# Editing a minibinder against a LytTR-type domain

The surface this binder covers is a patch of beta strands and loops, where tryptophan, valine and leucine side chains lie among lysines and aspartates. It belongs to the HTH LytTR-type domain-containing protein of Flavipsychrobacter stenotrophus.

Target sequence: MTTGKESYKSRFLVKLGDRLIIISVADVAYVMADDKVVWLYTIDGKKHLIDDPLDELQKTLDPANFFRINRTYIAPLSSIDKIHNHFNGRLKISLKHCEDNDIFVSRARVGDFKKWLNK

The 92-residue minibinder starts as: MKKLSKKDRKKMRRVIKMALKLIDKPDSKKLKKKLKKELKRLKKKRKKIKGNKILDDLIIVVEQLLYTKDKKYKKRLRRALKRIYKKLKKEQ

The two are predicted to dock like this:
């Protein structure tokens, strides 16, 4: 009897100059899409250009630990900071290690987000 | 100080054009040498004007370009360079 599911992505293999480096998902602060350019931010304050689109990461990262906040951000629970009610049924959040102060969870996703926070 | 001067933005746009040419001519030793020199200048500038995200992004992309030979990174690097170019034009 198989009790587990297939393993989720646990690390990123990233090119840094002429080297390959391994970044554990435990060290991820958040992932940000700037149009079709995707940046992996790490908790040490560095960032790395990656090929993984957020739609693929949403499927491959462990949903217990990561949430697709909106079309721009995926973040782990450990990086969620402040959460405020916003008008029109949205939530305004902040992320640790992130200077963006205008991160919103849409009305349609607020219920799933709250369930995810309360697991 | 986080803002780039007009002179710096113009130099960075020239570096982006050079990088885009290297994507199209990846075997050009001449373009590689020129771009390596420009990368050194960008890194020196970063030490002086810490915290400029556009400069940081450009350094990351140019460094990755100089040390990758894999054609599948061409699209990603070109997109990133064009995105940075666009941001430089808006930062007056």
């Amino acid at each position: 009897m198989t009790t587990g599911k297939e393993s989720y992505k646990s690390r990123f293999l990233v090119k840094l100059g002429d080297r390959l480096i391994i970044i554990s998902v435990a060290d991820v602060a958040y992932v940000m899409a700037d149009d079709k350019v995707v940046w992996l931010y790490t908790i040490d304050g560095k960032k790395h250009l990656i090929d993984d689109p957020l739609d693929e990461l949403q499927k491959t990262l462990d949903p217990a630990n990561f949430f697709r906040i909106n079309r721009t951000y995926i973040a782990p629970l450990s990086s969620i900071d402040k959460i405020h009610n916003h008008f029109n049924g949205r939530l305004k959040i902040s992320l640790k290690h992130c200077e963006d102060n205008d991160i919103f969870v849409s009305r349609a996703r607020v219920g799933d987000f709250k369930k995810w926070l309360n697991k | 100080m986080k803002k780039l001067s007009k002179k710096d933005r113009k130099k960075m746009r020239r570096v982006i054009k050079m990088a885009l040419k290297l994507i199209d001519k990846p075997d050009s030793k001449k373009l590689k040498k020129k771009l390596k020199k420009e990368l050194k200048r960008l890194k020196k500038k970063r030490k002086k004007i810490k915290g400029n995200k556009i400069l940081d992004d450009l350094i990351i992309v140019v460094e990755q370009l100089l040390y990758t030979k894999d054609k599948k990174y061409k699209k990603r690097l070109r997109r990133a360079l064009k995105r940075i170019y666009k941001k430089l034009k808006k930062e007056q």

The binder's helix 3 lies against the target's W39 and K47 and reaches its G17–D18 loop. Helix 4 covers the target's K15, D34, K36, V37, L49 and D51.

In each round, a script edits the best design so far. All structures and binding effects here are predicted by computer, and none has been measured.

## Round 1: Y67H

The binder's Y67, on helix 3, rests against the target's G17 and D18. What does a smaller ring do there?

The edit is predicted to be neutral and is not kept. H67 still meets G17 but loses D18, which suggests that the D18 contact matters little.

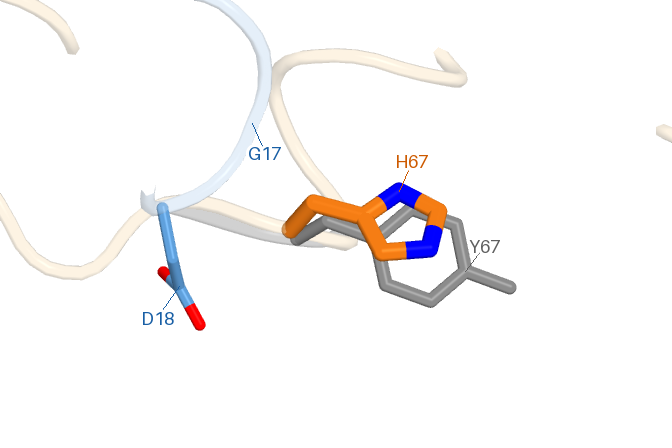
Y67H beside G17 and D18, with the old binder laid onto the new pose, the old side chain gray, the new one orange and target residues blue. Throughout, dashed lines are the polar contacts of just the one model drawn; the discussion ignores those that don't recur across predictions.

## Round 2: I60R

What happens when helix 3's I60, which nestles against the target's W39 and K47, becomes arginine?

Predicted affinity decreases sharply, and the binder can no longer be placed reliably on the target. A long, charged side chain probably fits poorly against the tryptophan ring and beside a positive lysine. I60 stays.

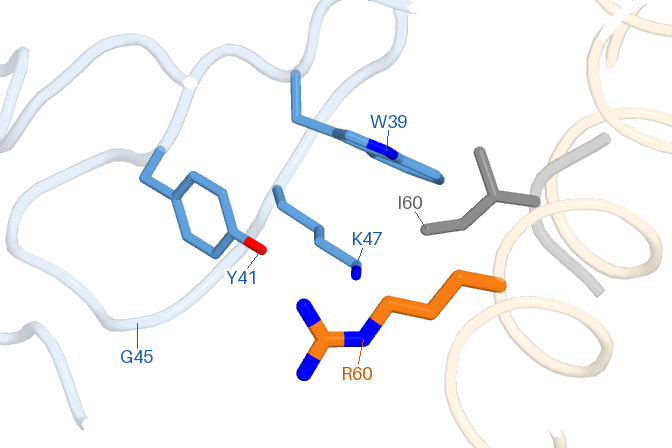
I60R with the target's W39, Y41, G45 and K47.

## Round 3: R79V/A80S

On helix 4, R79 touches the target's like-charged K36, and A80 sits against its V37. How do valine and serine compare?

Together they are expected to reduce affinity greatly, and both are dropped. No dependable bound structure emerges. A polar hydroxyl may be unwelcome beside V37, but either edit could be responsible.

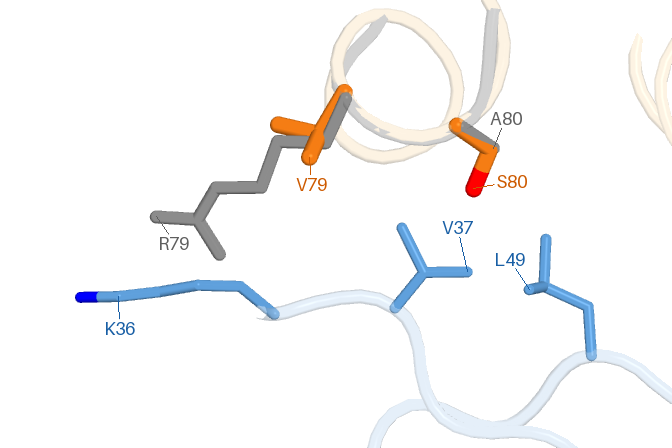
R79V/A80S laid onto the earlier design's pose, near the target's K36, V37 and L49.

## Round 4: Y73L

Helix 4's Y73 lies against the target's K15 and D51. What comes of putting leucine there?

The edit is predicted to be deleterious, so tyrosine stays. L73 keeps the K15 contact but loses D51. A purely nonpolar side chain may have little to offer these charged neighbors.

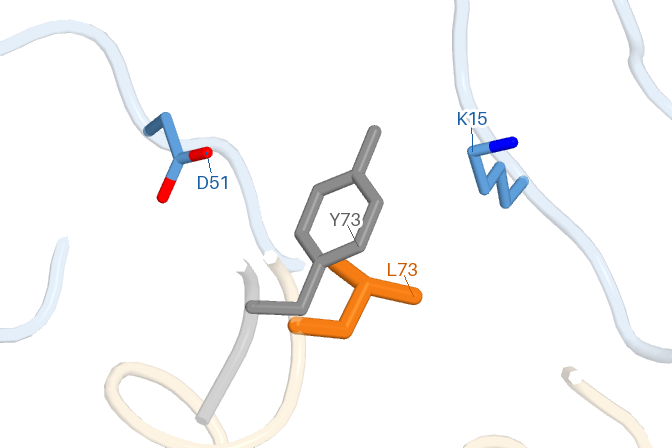
Y73L beside the target's K15 and D51.

## Round 5: D57T

D57, on helix 3, touches the target's W39 and forms a salt bridge with its K47. How does threonine fare in its place?

Predicted affinity falls steeply, leaving the binding mode uncertain, and the edit is discarded. The lost charge may contribute, or threonine's branch near the backbone may sit awkwardly against W39.

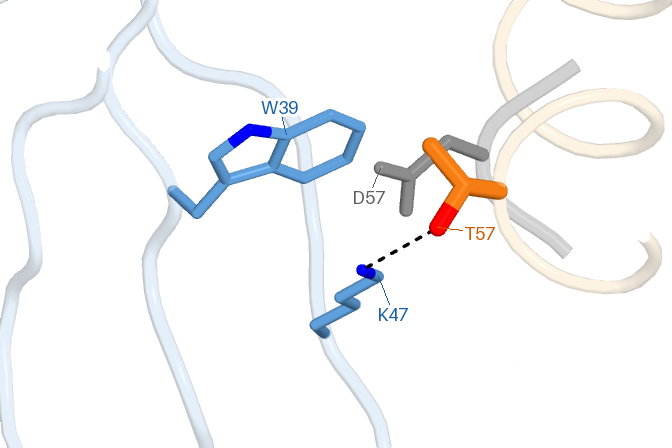
D57T next to the target's W39 and K47.

## Round 6: R83H

What if histidine replaces helix 4's R83, which contacts the target's V37 and pairs with its D34?

This is expected to reduce affinity and is not adopted. There is no trustworthy model of the complex, but a shorter, mostly uncharged histidine would probably give up the salt bridge.

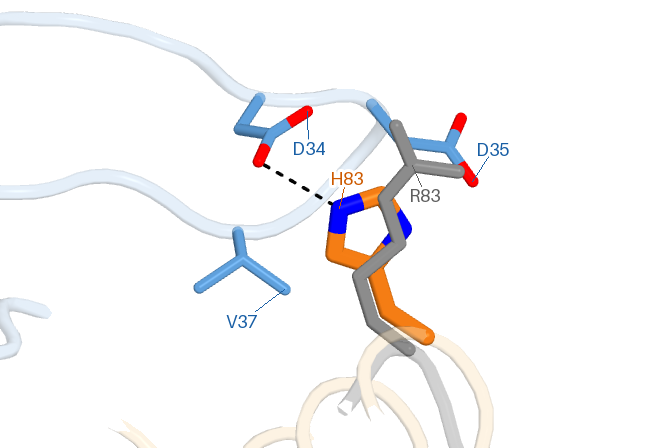
R83H with the target's D34, D35 and V37.

## Round 7: V61F

Helix 3's V61 only grazes the target's W39 and L49. What does the larger phenylalanine do?

It is predicted to be strongly deleterious, and valine stays. The binder finds no convincing placement, perhaps because the ring needs more room than the interface offers. A light contact need not mean an empty pocket.

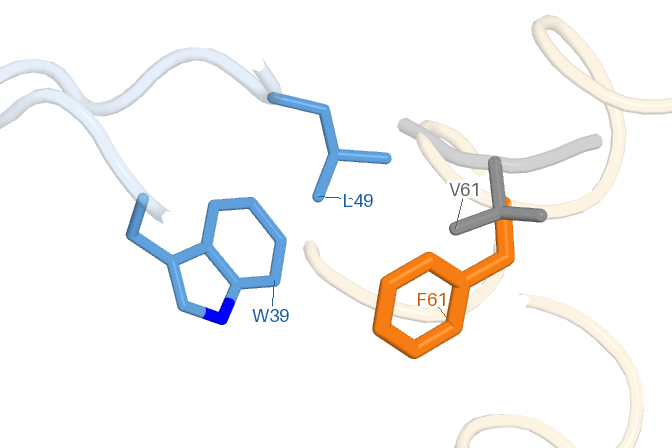
V61F near the target's W39 and L49.

## Round 8: K2R

The binder's K2 sits in a loop and makes no lasting contact with the target. Does arginine make a difference?

Predicted affinity is essentially unchanged, which fits a swap that preserves charge away from the interface. The starting sequence remains the best design so far.

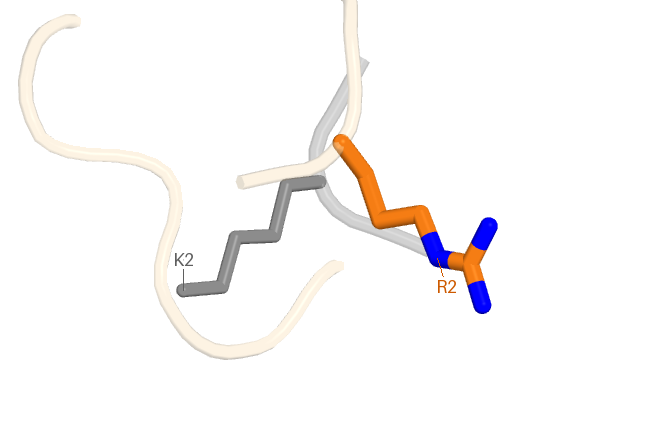
K2R, with the old binder laid onto the new pose and no target residue close enough to draw.

## Round 9: I60V/Q64F

On helix 3, I60 presses against the target's W39 and K47, while Q64 brushes its K15 and L49. What follows from shrinking the first to valine and enlarging the second to phenylalanine?

The pair is expected to reduce affinity severely and is set aside. With no reliable bound arrangement, the cause is open: valine may cover W39 less well, phenylalanine may crowd its neighbors, or both.

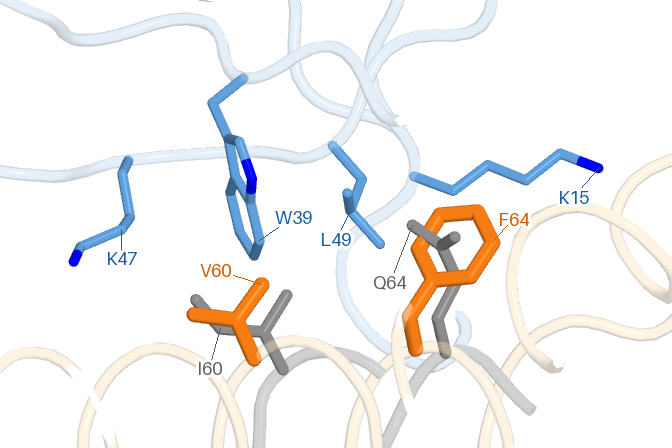
I60V/Q64F among the target's K15, W39, K47 and L49.

## Round 10: E63D

Helix 3's E63 just reaches the target's G17. What is the effect of a shorter acid?

The prediction is neutral, and E63 stays. D63 gains a hydrogen bond to the backbone of G17, but that bond may do little more than replace one to water.

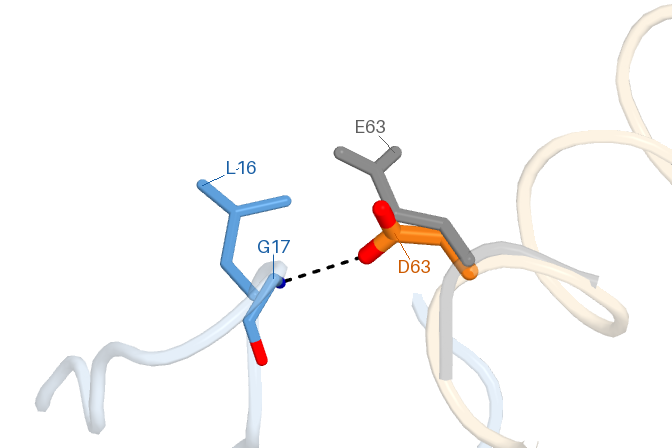
E63D beside the target's L16 and G17.

## Round 11: D57S/R76M

The binder's D57 touches W39 and pairs with K47 on the target. Helix 4's R76 lies against the target's L49 and forms a salt bridge with its D51. What happens when serine and methionine remove both charges?

Predicted affinity increases greatly, making this the best design so far. S57 keeps the W39 contact and hydrogen-bonds to K47, while M76 settles against the target's L49, I50 and D51. The binder's R79 now pairs with D51.

Flexible, nonpolar methionine plausibly suits this patch, although neither edit is tested alone. Charge at position 57 appears dispensable here, so threonine's earlier trouble may have been its shape.

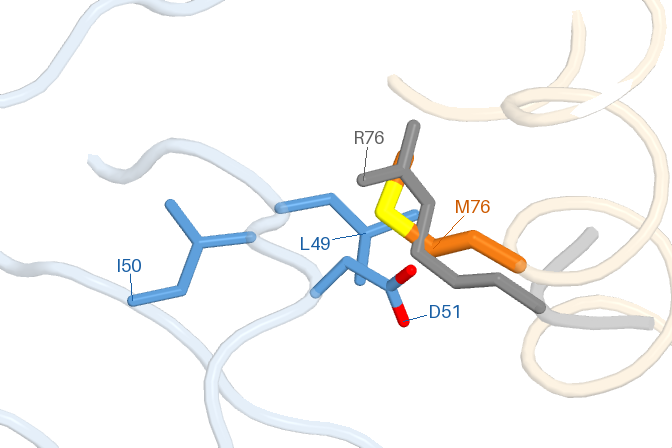
R76M with the target's L49, I50 and D51.

## Round 12: M76W/K87Y

On helix 4, M76 now covers the target's L49, I50 and D51, and K87 forms a salt bridge with its D34. How do two aromatic replacements fare?

They are predicted to be highly deleterious, and neither is kept. The complex cannot be modelled with confidence. Tryptophan may be too bulky, and tyrosine cannot supply lysine's charge, but their effects cannot be separated.

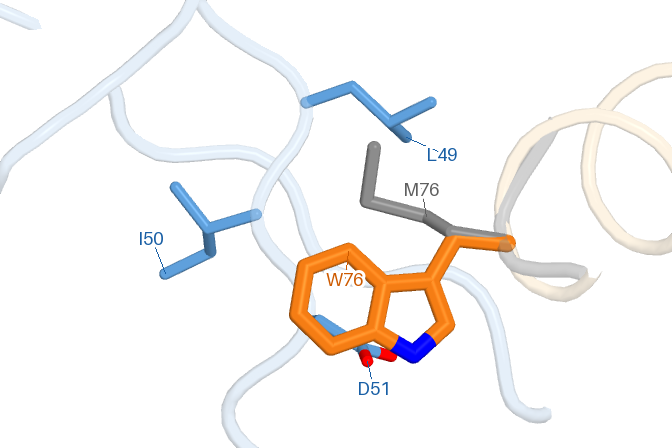
M76W laid onto the earlier design's pose, beside the target's L49, I50 and D51.

## Round 13: M76F/R79D

The binder's M76 meets the target's L49, I50 and D51, while R79 touches the target's K36 and pairs with D51. What about phenylalanine at one position and a reversed charge at the other?

Predicted affinity drops sharply, so both edits are discarded. F76 reaches the same residues as methionine, D79 hardly meets K36, and the binder's Q64 gains contact with the target's K15. Replacing D51's positive partner with an acid is a likely cost, though the rigid ring may also contribute.

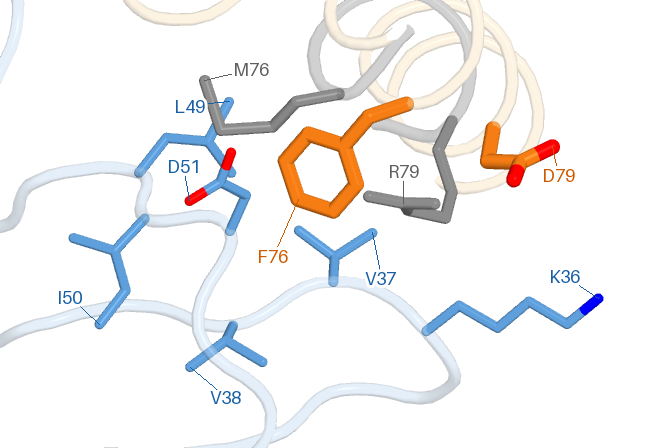
M76F/R79D with the target's K36, V37, L49, I50 and D51.

## Round 14: T68L/R83Q

T68, in a binder loop, skims the target's K15. R83 contacts the target's D34, D35 and V37, with a salt bridge to D34. What do leucine and glutamine bring?

The pair is expected to reduce affinity and is not carried forward. L68 rests on K15, while Q83 touches V37 and hydrogen-bonds to D34's side chain and backbone. Elsewhere, the binder's K53 pairs with the target's E99, its Q64 contacts the target's L49 and hydrogen-bonds to that backbone, and its Y73 loses K15.

The new contacts may not repay the lost D34 salt bridge, a reading consistent with R83H.

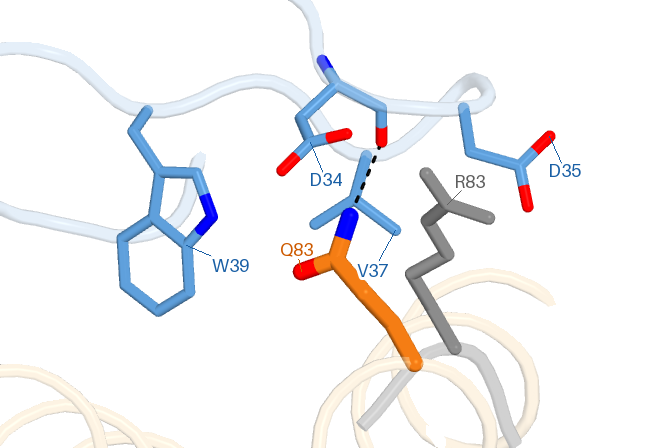
R83Q among the target's D34, D35, V37 and W39.

## Round 15: Y73Q/A80M

In the best design so far, Y73 leans on the target's K15, and A80 sits against its V37 and L49. What happens with glutamine and methionine?

Predicted affinity decreases steeply, no clear binding mode remains, and the edits are dropped. Methionine may overfill the space that alanine occupies, although a cost from glutamine cannot be excluded.

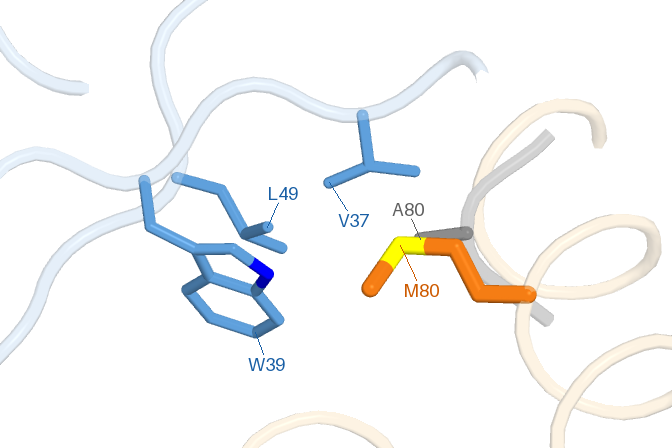
A80M near the target's V37, W39 and L49.

## Round 16: Y73D

The binder's Y73 still rests against the target's K15. How does aspartate compare?

The edit is expected to enhance affinity and is kept. D73 preserves the K15 contact and adds a salt bridge to it. Complementary charge, which neither leucine nor glutamine offers, is the likely reason.

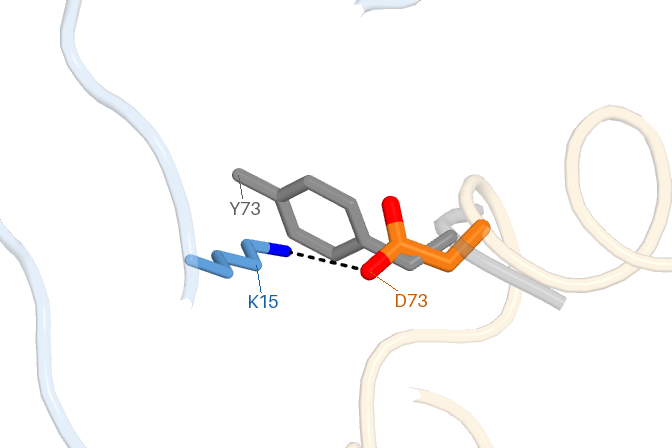
Y73D beside the target's K15.

## The final design: D57S/Y73D/R76M

The best design overall is: MKKLSKKDRKKMRRVIKMALKLIDKPDSKKLKKKLKKELKRLKKKRKKIKGNKILDSLIIVVEQLLYTKDKKDKKMLRRALKRIYKKLKKEQ

Its predicted affinity is far higher than that of the starting design, and its interface is modelled with confidence. The binder's unedited loop residue D70 also forms a salt bridge with the target's K15.

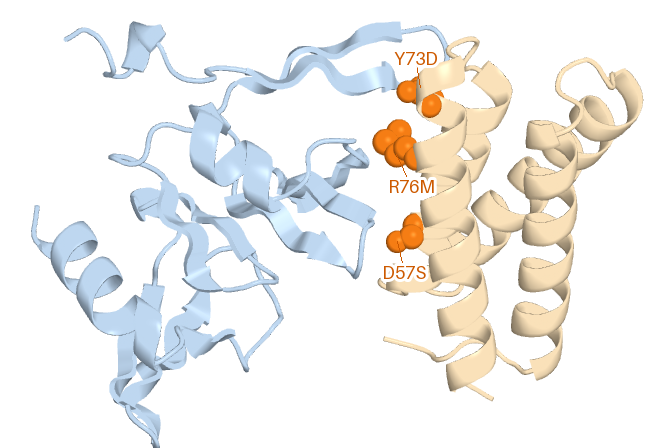
The final complex, with the target pale blue, the binder pale orange and side chains that differ from the start as orange spheres.

## What this target wants from a binder

The predictions favor modestly sized nonpolar side chains in the middle of the interface: isoleucine at binder position 60 against the target's W39, valine at 61, methionine at 76 over L49 and I50, and alanine at 80 against V37 and L49. At 57 they favor a small serine that hydrogen-bonds to the target's K47, at least alongside M76.

Around that center, they favor complementary charges: acids at binder positions 70 and 73 for the target's K15, arginine at 79 for its D51, and arginine at 83 and lysine at 87 for its D34. Binder positions 2, 63 and 67 tolerate the conservative edits tried.

The predictions argue against arginine at 60, threonine at 57, phenylalanine at 61, leucine at 73 and loss of the positive charge at 83. Aromatic rings at 76, larger side chains at 80 and replacements for R79 also look best avoided, though that evidence comes only from paired edits.